Sequence changes in a minibinder for the anti-sigma F factor antagonist

The target was the anti-sigma F factor antagonist from Bacillota.

Target sequence: MLLETEKVDNSLIVKIKGELDLLTAETFRNLVERAITAEKAQHLILDLEHVDFIDSSGLGVILGRYRRIREQGGNMAIVGVKPHVKRVLELAGILGIVKVYHQTEQALQEVN

Starting binder sequence: MTIEEALELVYKEAKSEDLTKTKDGKDSLAYYIEYKTKDLTYIFKVYKKKKGRIVIAVNIKKNQ

All structures and changes in binding described here were predicted by computation, not observed in experiments.

The first variant carried the binder mutations Glu13Arg and Arg53Leu, and was predicted to bind less strongly than the starting design. Neither sequence could be placed reliably on the target, so no contact explained the difference. Both mutations were dropped.

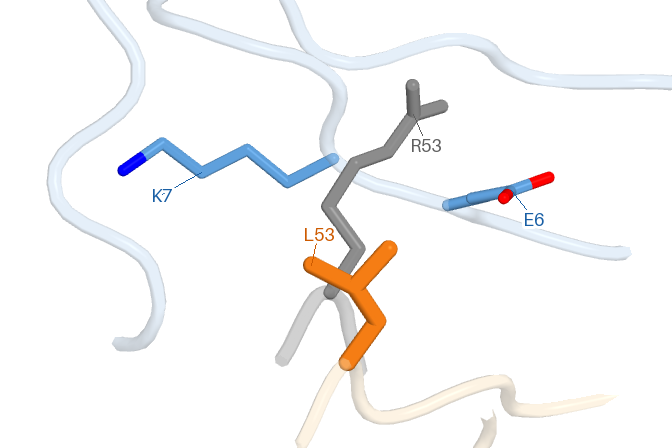
Arg53Leu near target Glu6 and Lys7, with the old side chain in gray, the new one in orange and target residues in blue. Throughout, dashed lines are the polar contacts of just the one model drawn; the description keeps to bonds found in a majority of the models.

With Ser16Asp and Val58Leu, the modelled complex was tighter than with the starting design. A defined binding mode emerged. Asp16, on the binder's first helix, formed a salt bridge with target Arg34. Leu58, on its fourth strand, lay against target Met1 and Thr27 and made a backbone hydrogen bond with that methionine. Charge pairing and added nonpolar surface may both have helped, and this became the best design so far.

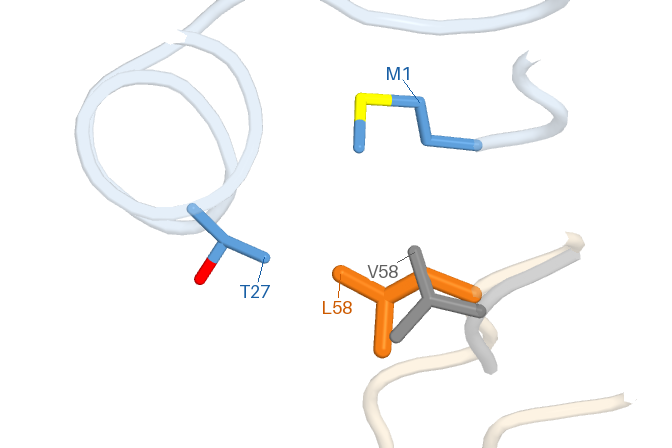
Val58Leu with target Met1 and Thr27.

Modelling suggested that, upon Ile3Val and Lys12Glu, the binder lost affinity. Ile3 had made no lasting contact, whereas Lys12 had rested against target Arg34 and shared a hydrogen bond with it involving the backbone. Glutamate might seem the better partner for arginine, but the variant had no dependable placement and was discarded.

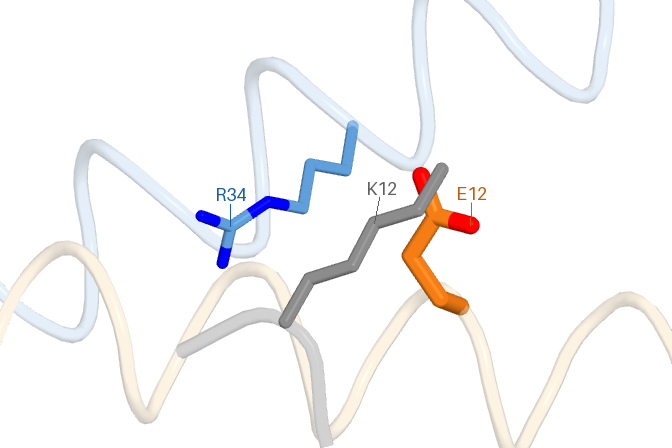
Lys12Glu overlaid on the earlier complex, beside target Arg34.

When Lys12Glu was combined with Ile54Val and Ala57Ile, predicted binding worsened. On the fourth strand, Ile54 had been hydrogen-bonded to target Thr5, backbone to backbone, and Ala57 had touched target Leu2. The binding mode became uncertain, no single mutation could be blamed, and none was kept.

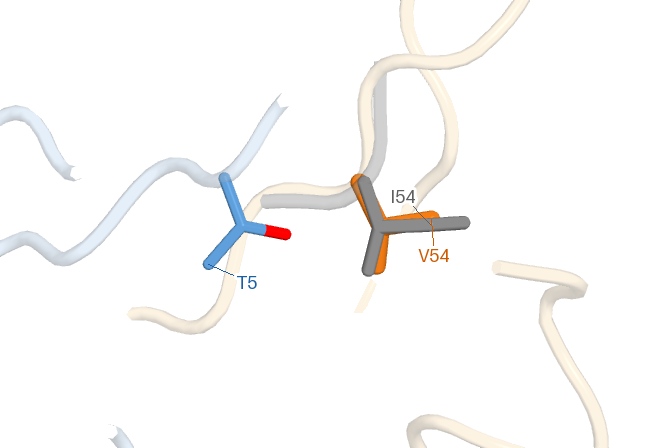
Ile54Val with target Thr5.

The Glu13Pro and Ala57His variant was expected to bind less strongly than the best design so far. Glu13 had formed hydrogen bonds with target Thr27 and Asn30 and a salt bridge with target Arg34. Proline can do neither and tends to disrupt helices, while histidine put a polar ring where alanine had met target Leu2. Either could explain the lack of a settled complex, and the variant was rejected.

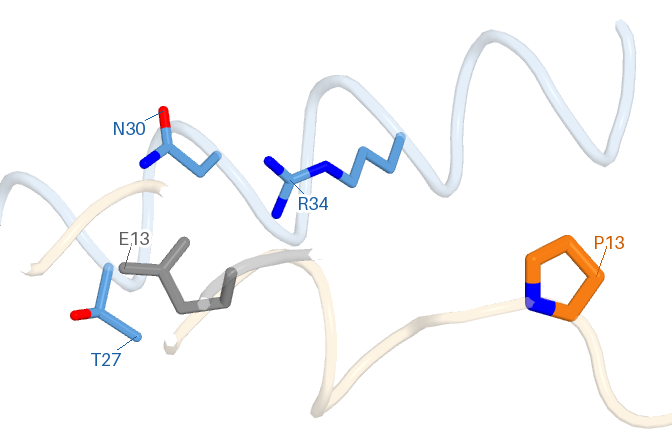
Glu13Pro overlaid on the earlier complex, with target Thr27, Asn30 and Arg34.

The complex bearing Tyr47Phe, Arg53Glu and Ile60Arg was predicted to be far looser, and had no reliable geometry. Tyr47 had been outside the interface. Arg53Glu turned a salt bridge with target Glu6 into a potential repulsion, and Ile60Arg brought charge to a nonpolar contact with target Leu23. Both were plausible liabilities, and the set was dropped.

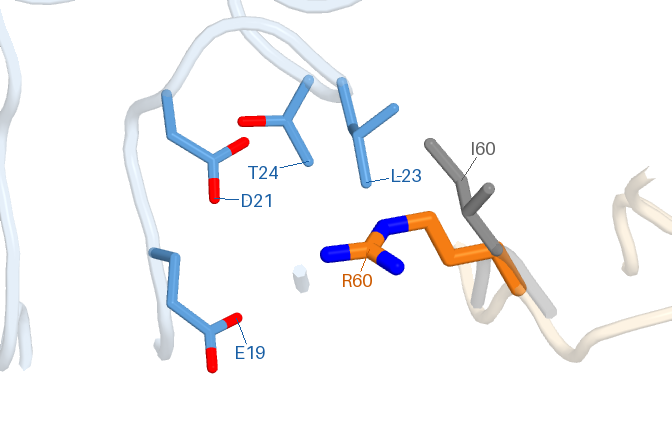
Ile60Arg with target Glu19, Asp21, Leu23 and Thr24.

Upon Lys12Arg and Ile56Ala, the binder lost much of its computed affinity and had no clear position on the target. Ile56 had paired with the backbone of target Leu3 and covered target Leu31. Alanine offers less nonpolar surface and favors strands less, though a larger cation at position 12, beside target Arg34, may also have hurt. Neither was retained.

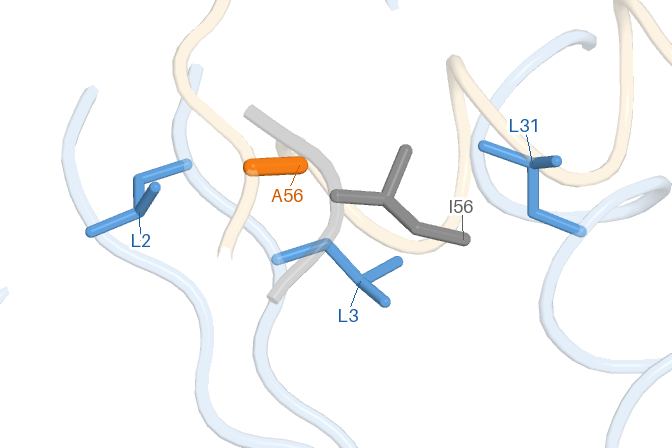
Ile56Ala overlaid on the earlier complex, with target Leu2, Leu3 and Leu31.

For Glu17Asp and Arg53Asn, the prediction was that binding improved. Asp17, in the first helix, remained near the like charge of target Glu26. Asn53 gave up the salt bridge with target Glu6 but still touched that residue and added a hydrogen bond to target Glu4. A short, neutral polar group apparently suited this acidic patch, although its effect was not isolated. Both mutations were carried forward.

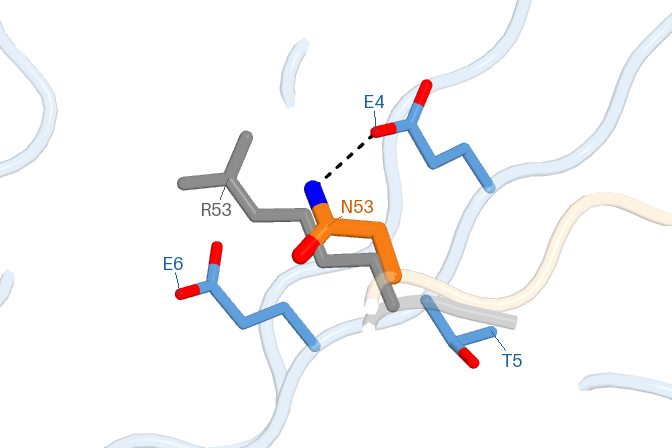
Arg53Asn with target Glu4, Thr5 and Glu6.

The variant with Leu9Val, Lys12Glu and Ala57Ile was predicted to bind more strongly, and became the best design so far. Leu9 had touched target Arg34 and Ala35; the smaller valine nestled against target Asn30, Leu31 and Arg34. Glu12 formed a salt bridge with that arginine as binder Glu13 and Asp16 lost theirs, and Ile57 kept the contact with target Leu2. The binder's Met1 also settled on target Leu31, Arg34 and Ala35. Lys12Glu and Ala57Ile had both appeared in weaker variants, so their value seemed to depend on the surrounding sequence.

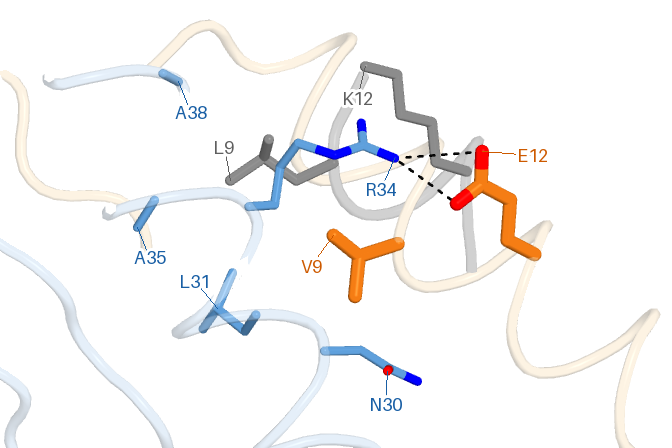
Leu9Val and Lys12Glu with target Asn30, Leu31, Arg34, Ala35 and Ala38.

With Ile56Phe and Ile60Trp, the modelled complex was far looser than with the best design so far. The isoleucines had lain against target Leu31 and Leu23, respectively. Aromatic rings preserved their nonpolar character but were perhaps too bulky, since no trustworthy arrangement remained. The isoleucines stayed.

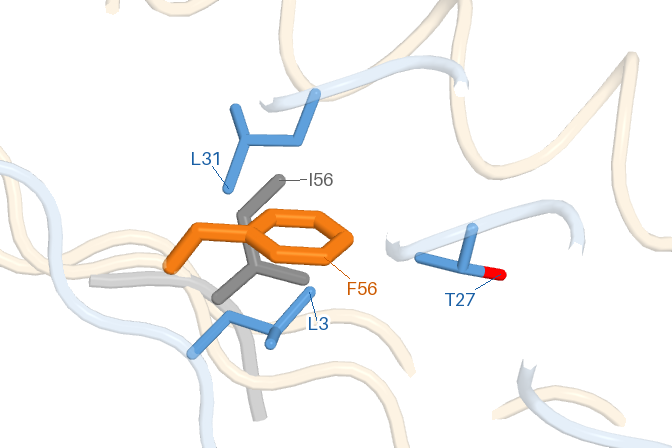
Ile56Phe overlaid on the earlier complex, with target Leu3, Thr27 and Leu31.

Modelling indicated that Thr22Leu, Ile54Val and Asn59Glu together cost much affinity and left the binder's placement unresolved. Only Ile54 had been in steady contact, through its backbone bond with target Thr5. Valine can make the same bond, so the contacts did not explain the loss. The variant was set aside.

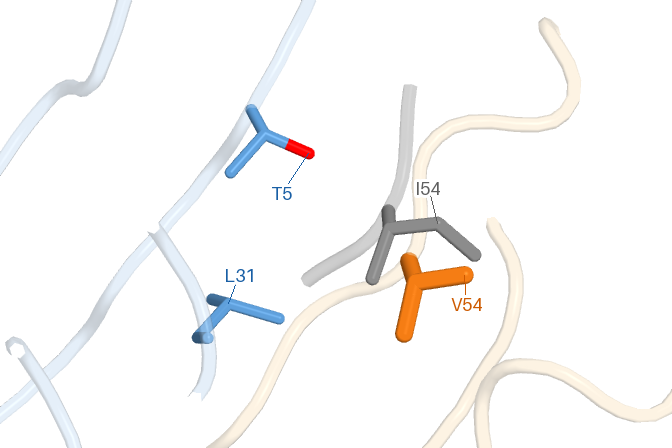
Ile54Val overlaid on the earlier complex, with target Thr5 and Leu31.

With Glu8Asp and Ile54Val, predicted binding worsened greatly. Glu8, in the first helix, had formed a salt bridge with target Arg34, which the shorter aspartate apparently could not reach. Val54 only grazed target Thr5, without the backbone bond, and binder Glu5 lost a hydrogen bond to target Arg34. Helix and strand had both given up contacts, and the pair was rejected.

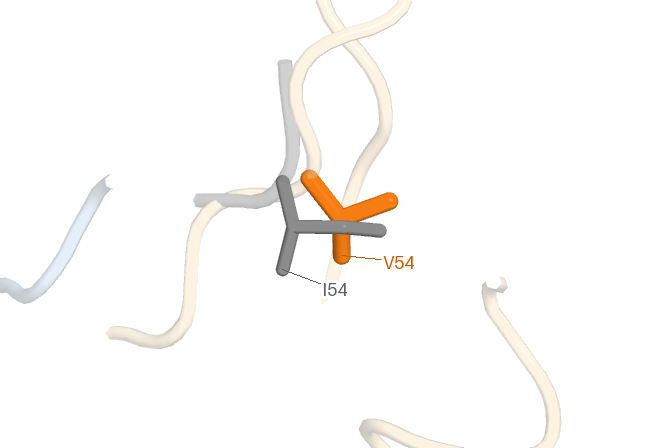
Ile54Val, with the old binder overlaid on the new complex.

The variant carrying Asn53His, Val55Leu and Ile57Leu was expected to bind far less strongly, and could not be positioned with confidence. Asn53 had hydrogen-bonded to target Glu4, Val55 had touched target Leu2 and Glu4, and Ile57 had touched that same leucine. Exchanging beta-branched residues for leucine may have destabilized the strand, or histidine may have fitted poorly. None was adopted.

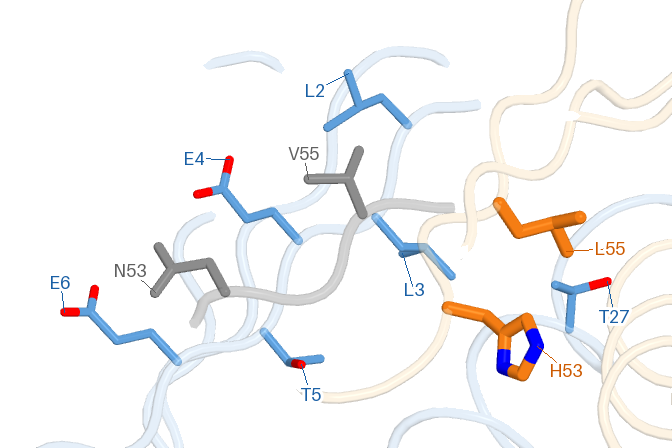
Val55Leu and Asn53His overlaid on the earlier complex, with target Leu2, Glu4 and Glu6 among the residues drawn.

The complex bearing Val9Ile and Leu40Ala was computed to be far looser, with no settled structure. Isoleucine may have crowded the space that Val9 filled among target Asn30, Leu31 and Arg34. Leu40, on the third strand, had only brushed target Leu23, but shortening it could have weakened the binder's own fold. Both mutations were discarded.

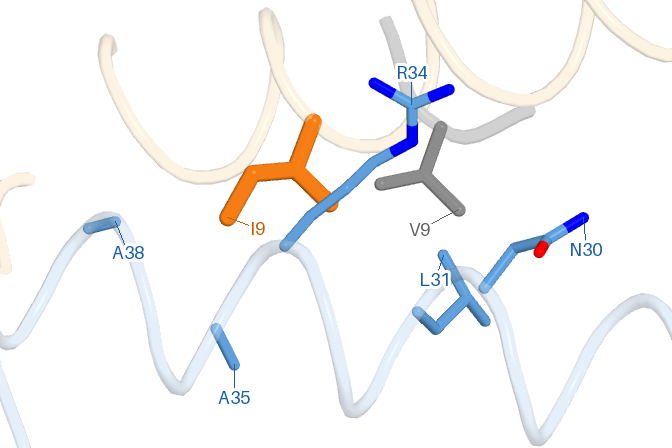
Val9Ile with target Asn30, Leu31, Arg34, Ala35 and Ala38.

Upon Glu12Met and Asn53His, the modelled binder lost much of its affinity, along with a defined binding mode. Methionine could not maintain the salt bridge with target Arg34, and histidine replaced the amide bonded to target Glu4. Histidine at this position had now accompanied large losses twice, though never alone. The variant was dropped.

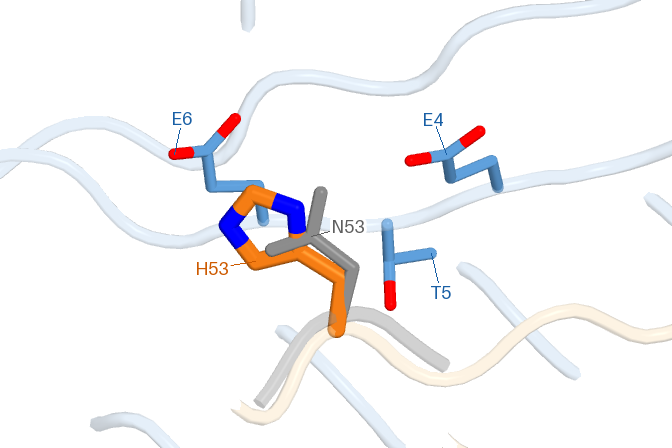
Asn53His overlaid on the earlier complex, with target Glu4, Thr5 and Glu6.

For Glu13Val, Ile33Leu and Asn59Asp, predicted binding improved. Glu13 had hydrogen-bonded to target Thr27, whereas Val13 made close contact with target Asn30, Leu31 and Arg34. Binder Asp16 regained its salt bridge with that arginine and Glu12 drew against it, while the binder's Met1 left the target helix. Positions 33 and 59 made no lasting contact before or after, so nonpolar packing by Val13 was the likeliest, though unproven, cause. All three were kept.

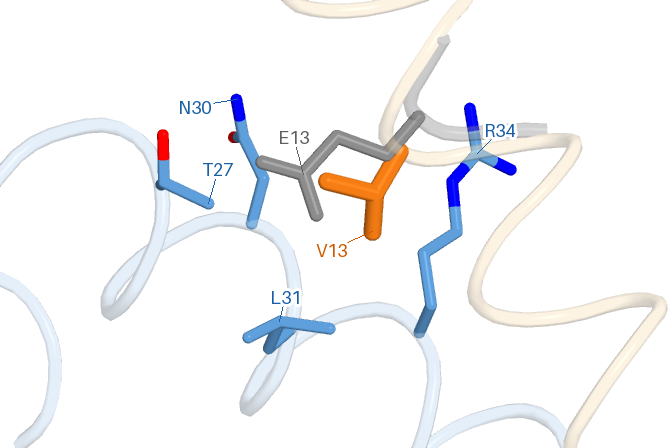
Glu13Val with target Thr27, Asn30, Leu31 and Arg34, the old binder overlaid on the new complex.

The Asp17Leu, Tyr42Asn and Ile54Gln variant was predicted to bind far less strongly than the best design so far. Asp17, although near target Glu26, had been hydrogen-bonded to target Thr27 and Asn30; leucine touched all three but could not replace those bonds. Position 42 still only skimmed target Thr27. The binder also slid, so that Ile56 took over the backbone pairing with target Thr5 from position 54, and Asn53 lost its bond to target Glu4. The lost polar contacts may have been costly, and the variant was rejected.

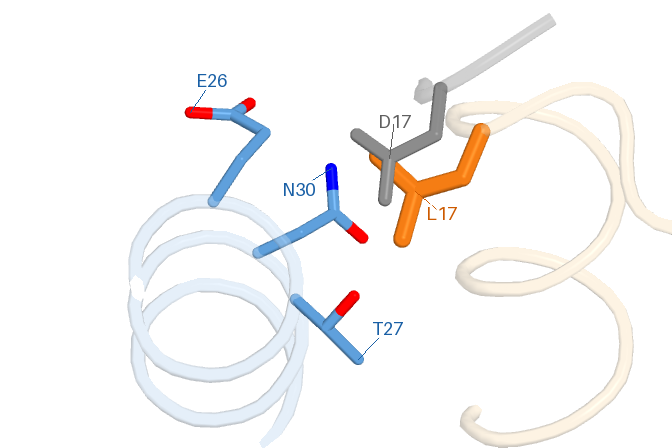
Asp17Leu with target Glu26, Thr27 and Asn30.

With Asp16Pro, Leu40Phe and Ile54His, the computed complex was far looser and its geometry uncertain. Proline removed the salt bridge with target Arg34 and may have distorted the helix. The other mutations put rings at a marginal contact with target Leu23 and at the strand position paired with target Thr5. Their separate effects were unknown, and none was kept.

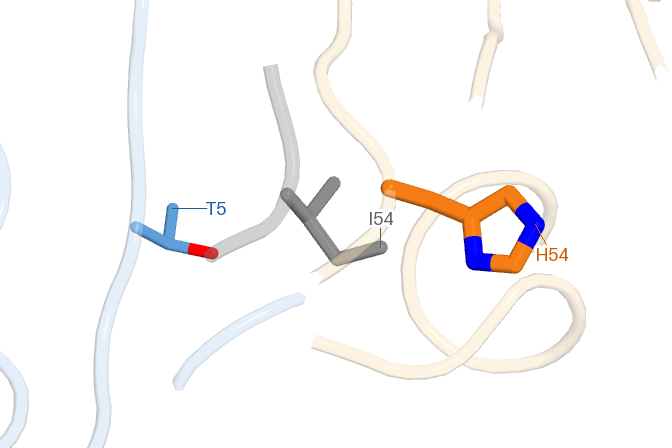
Ile54His overlaid on the earlier complex, beside target Thr5.

Modelling suggested that, upon Leu19Met and Ile54Val, the binder gained affinity, and both were adopted. Met19, in a loop, made a glancing contact with target Thr27, which leucine had not. The binder shifted: Val54 gave up the backbone bond with target Thr5 to Ile56 and only brushed target Thr5, Glu6 and Glu39. Binder Asp17 and Tyr42 closed on target Thr27 as Phe44 left it, and Lys49 moved from target Glu4 to Glu6. Ile54Val had previously appeared only in weaker variants, and a similar slide had accompanied Ile54Gln, so the gain probably reflected the fit of the whole interface.

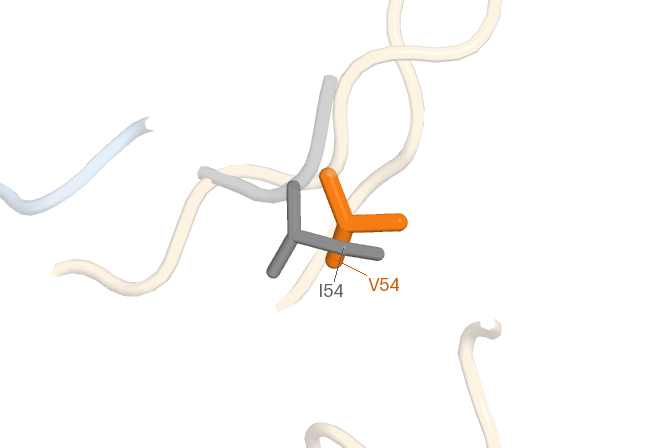
Ile54Val, with the old binder overlaid on the new complex.

That variant was the best design overall, and was predicted to bind far more strongly than the starting design, through a well-defined interface.

Final binder sequence: MTIEEALEVVYEVAKDDDMTKTKDGKDSLAYYLEYKTKDLTYIFKVYKKKKGNVVIILDIKKNQ

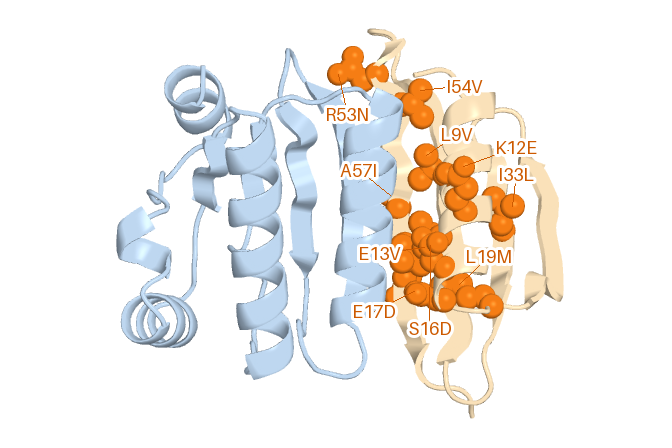
The final complex, with the target in pale blue, the binder in pale orange and side chains that differ from the start as orange spheres.

The predictions favored a binder that paired a strand with the target's first strand and laid a helix against the neighboring target helix. Binder Ile56, Leu58 and Ile60 made backbone hydrogen bonds with target Thr5, Leu3 and Met1, respectively. Medium-sized aliphatic side chains suited this strand, with Leu58 covering target Leu31, Ile60 meeting target Met1 and Thr27, and Val55 and Ile57 lying against target Glu4. The acidic target Glu6 was matched by a positive charge at binder position 49 and a neutral amide at 53.

On the binder's helix, the predictions favored compact valines at 9 and 13 against target Arg34, with Val13 also reaching target Leu31. They favored carboxylates at 12 and 16 to pair with that arginine, and aspartate at 17 to hydrogen-bond with target Thr27 and Asn30. Features to avoid, all inferred from combined mutations, were proline in the helix, histidine at 53, alanine or an aromatic ring at 56, arginine or tryptophan at 60, and a negative charge facing target Glu6.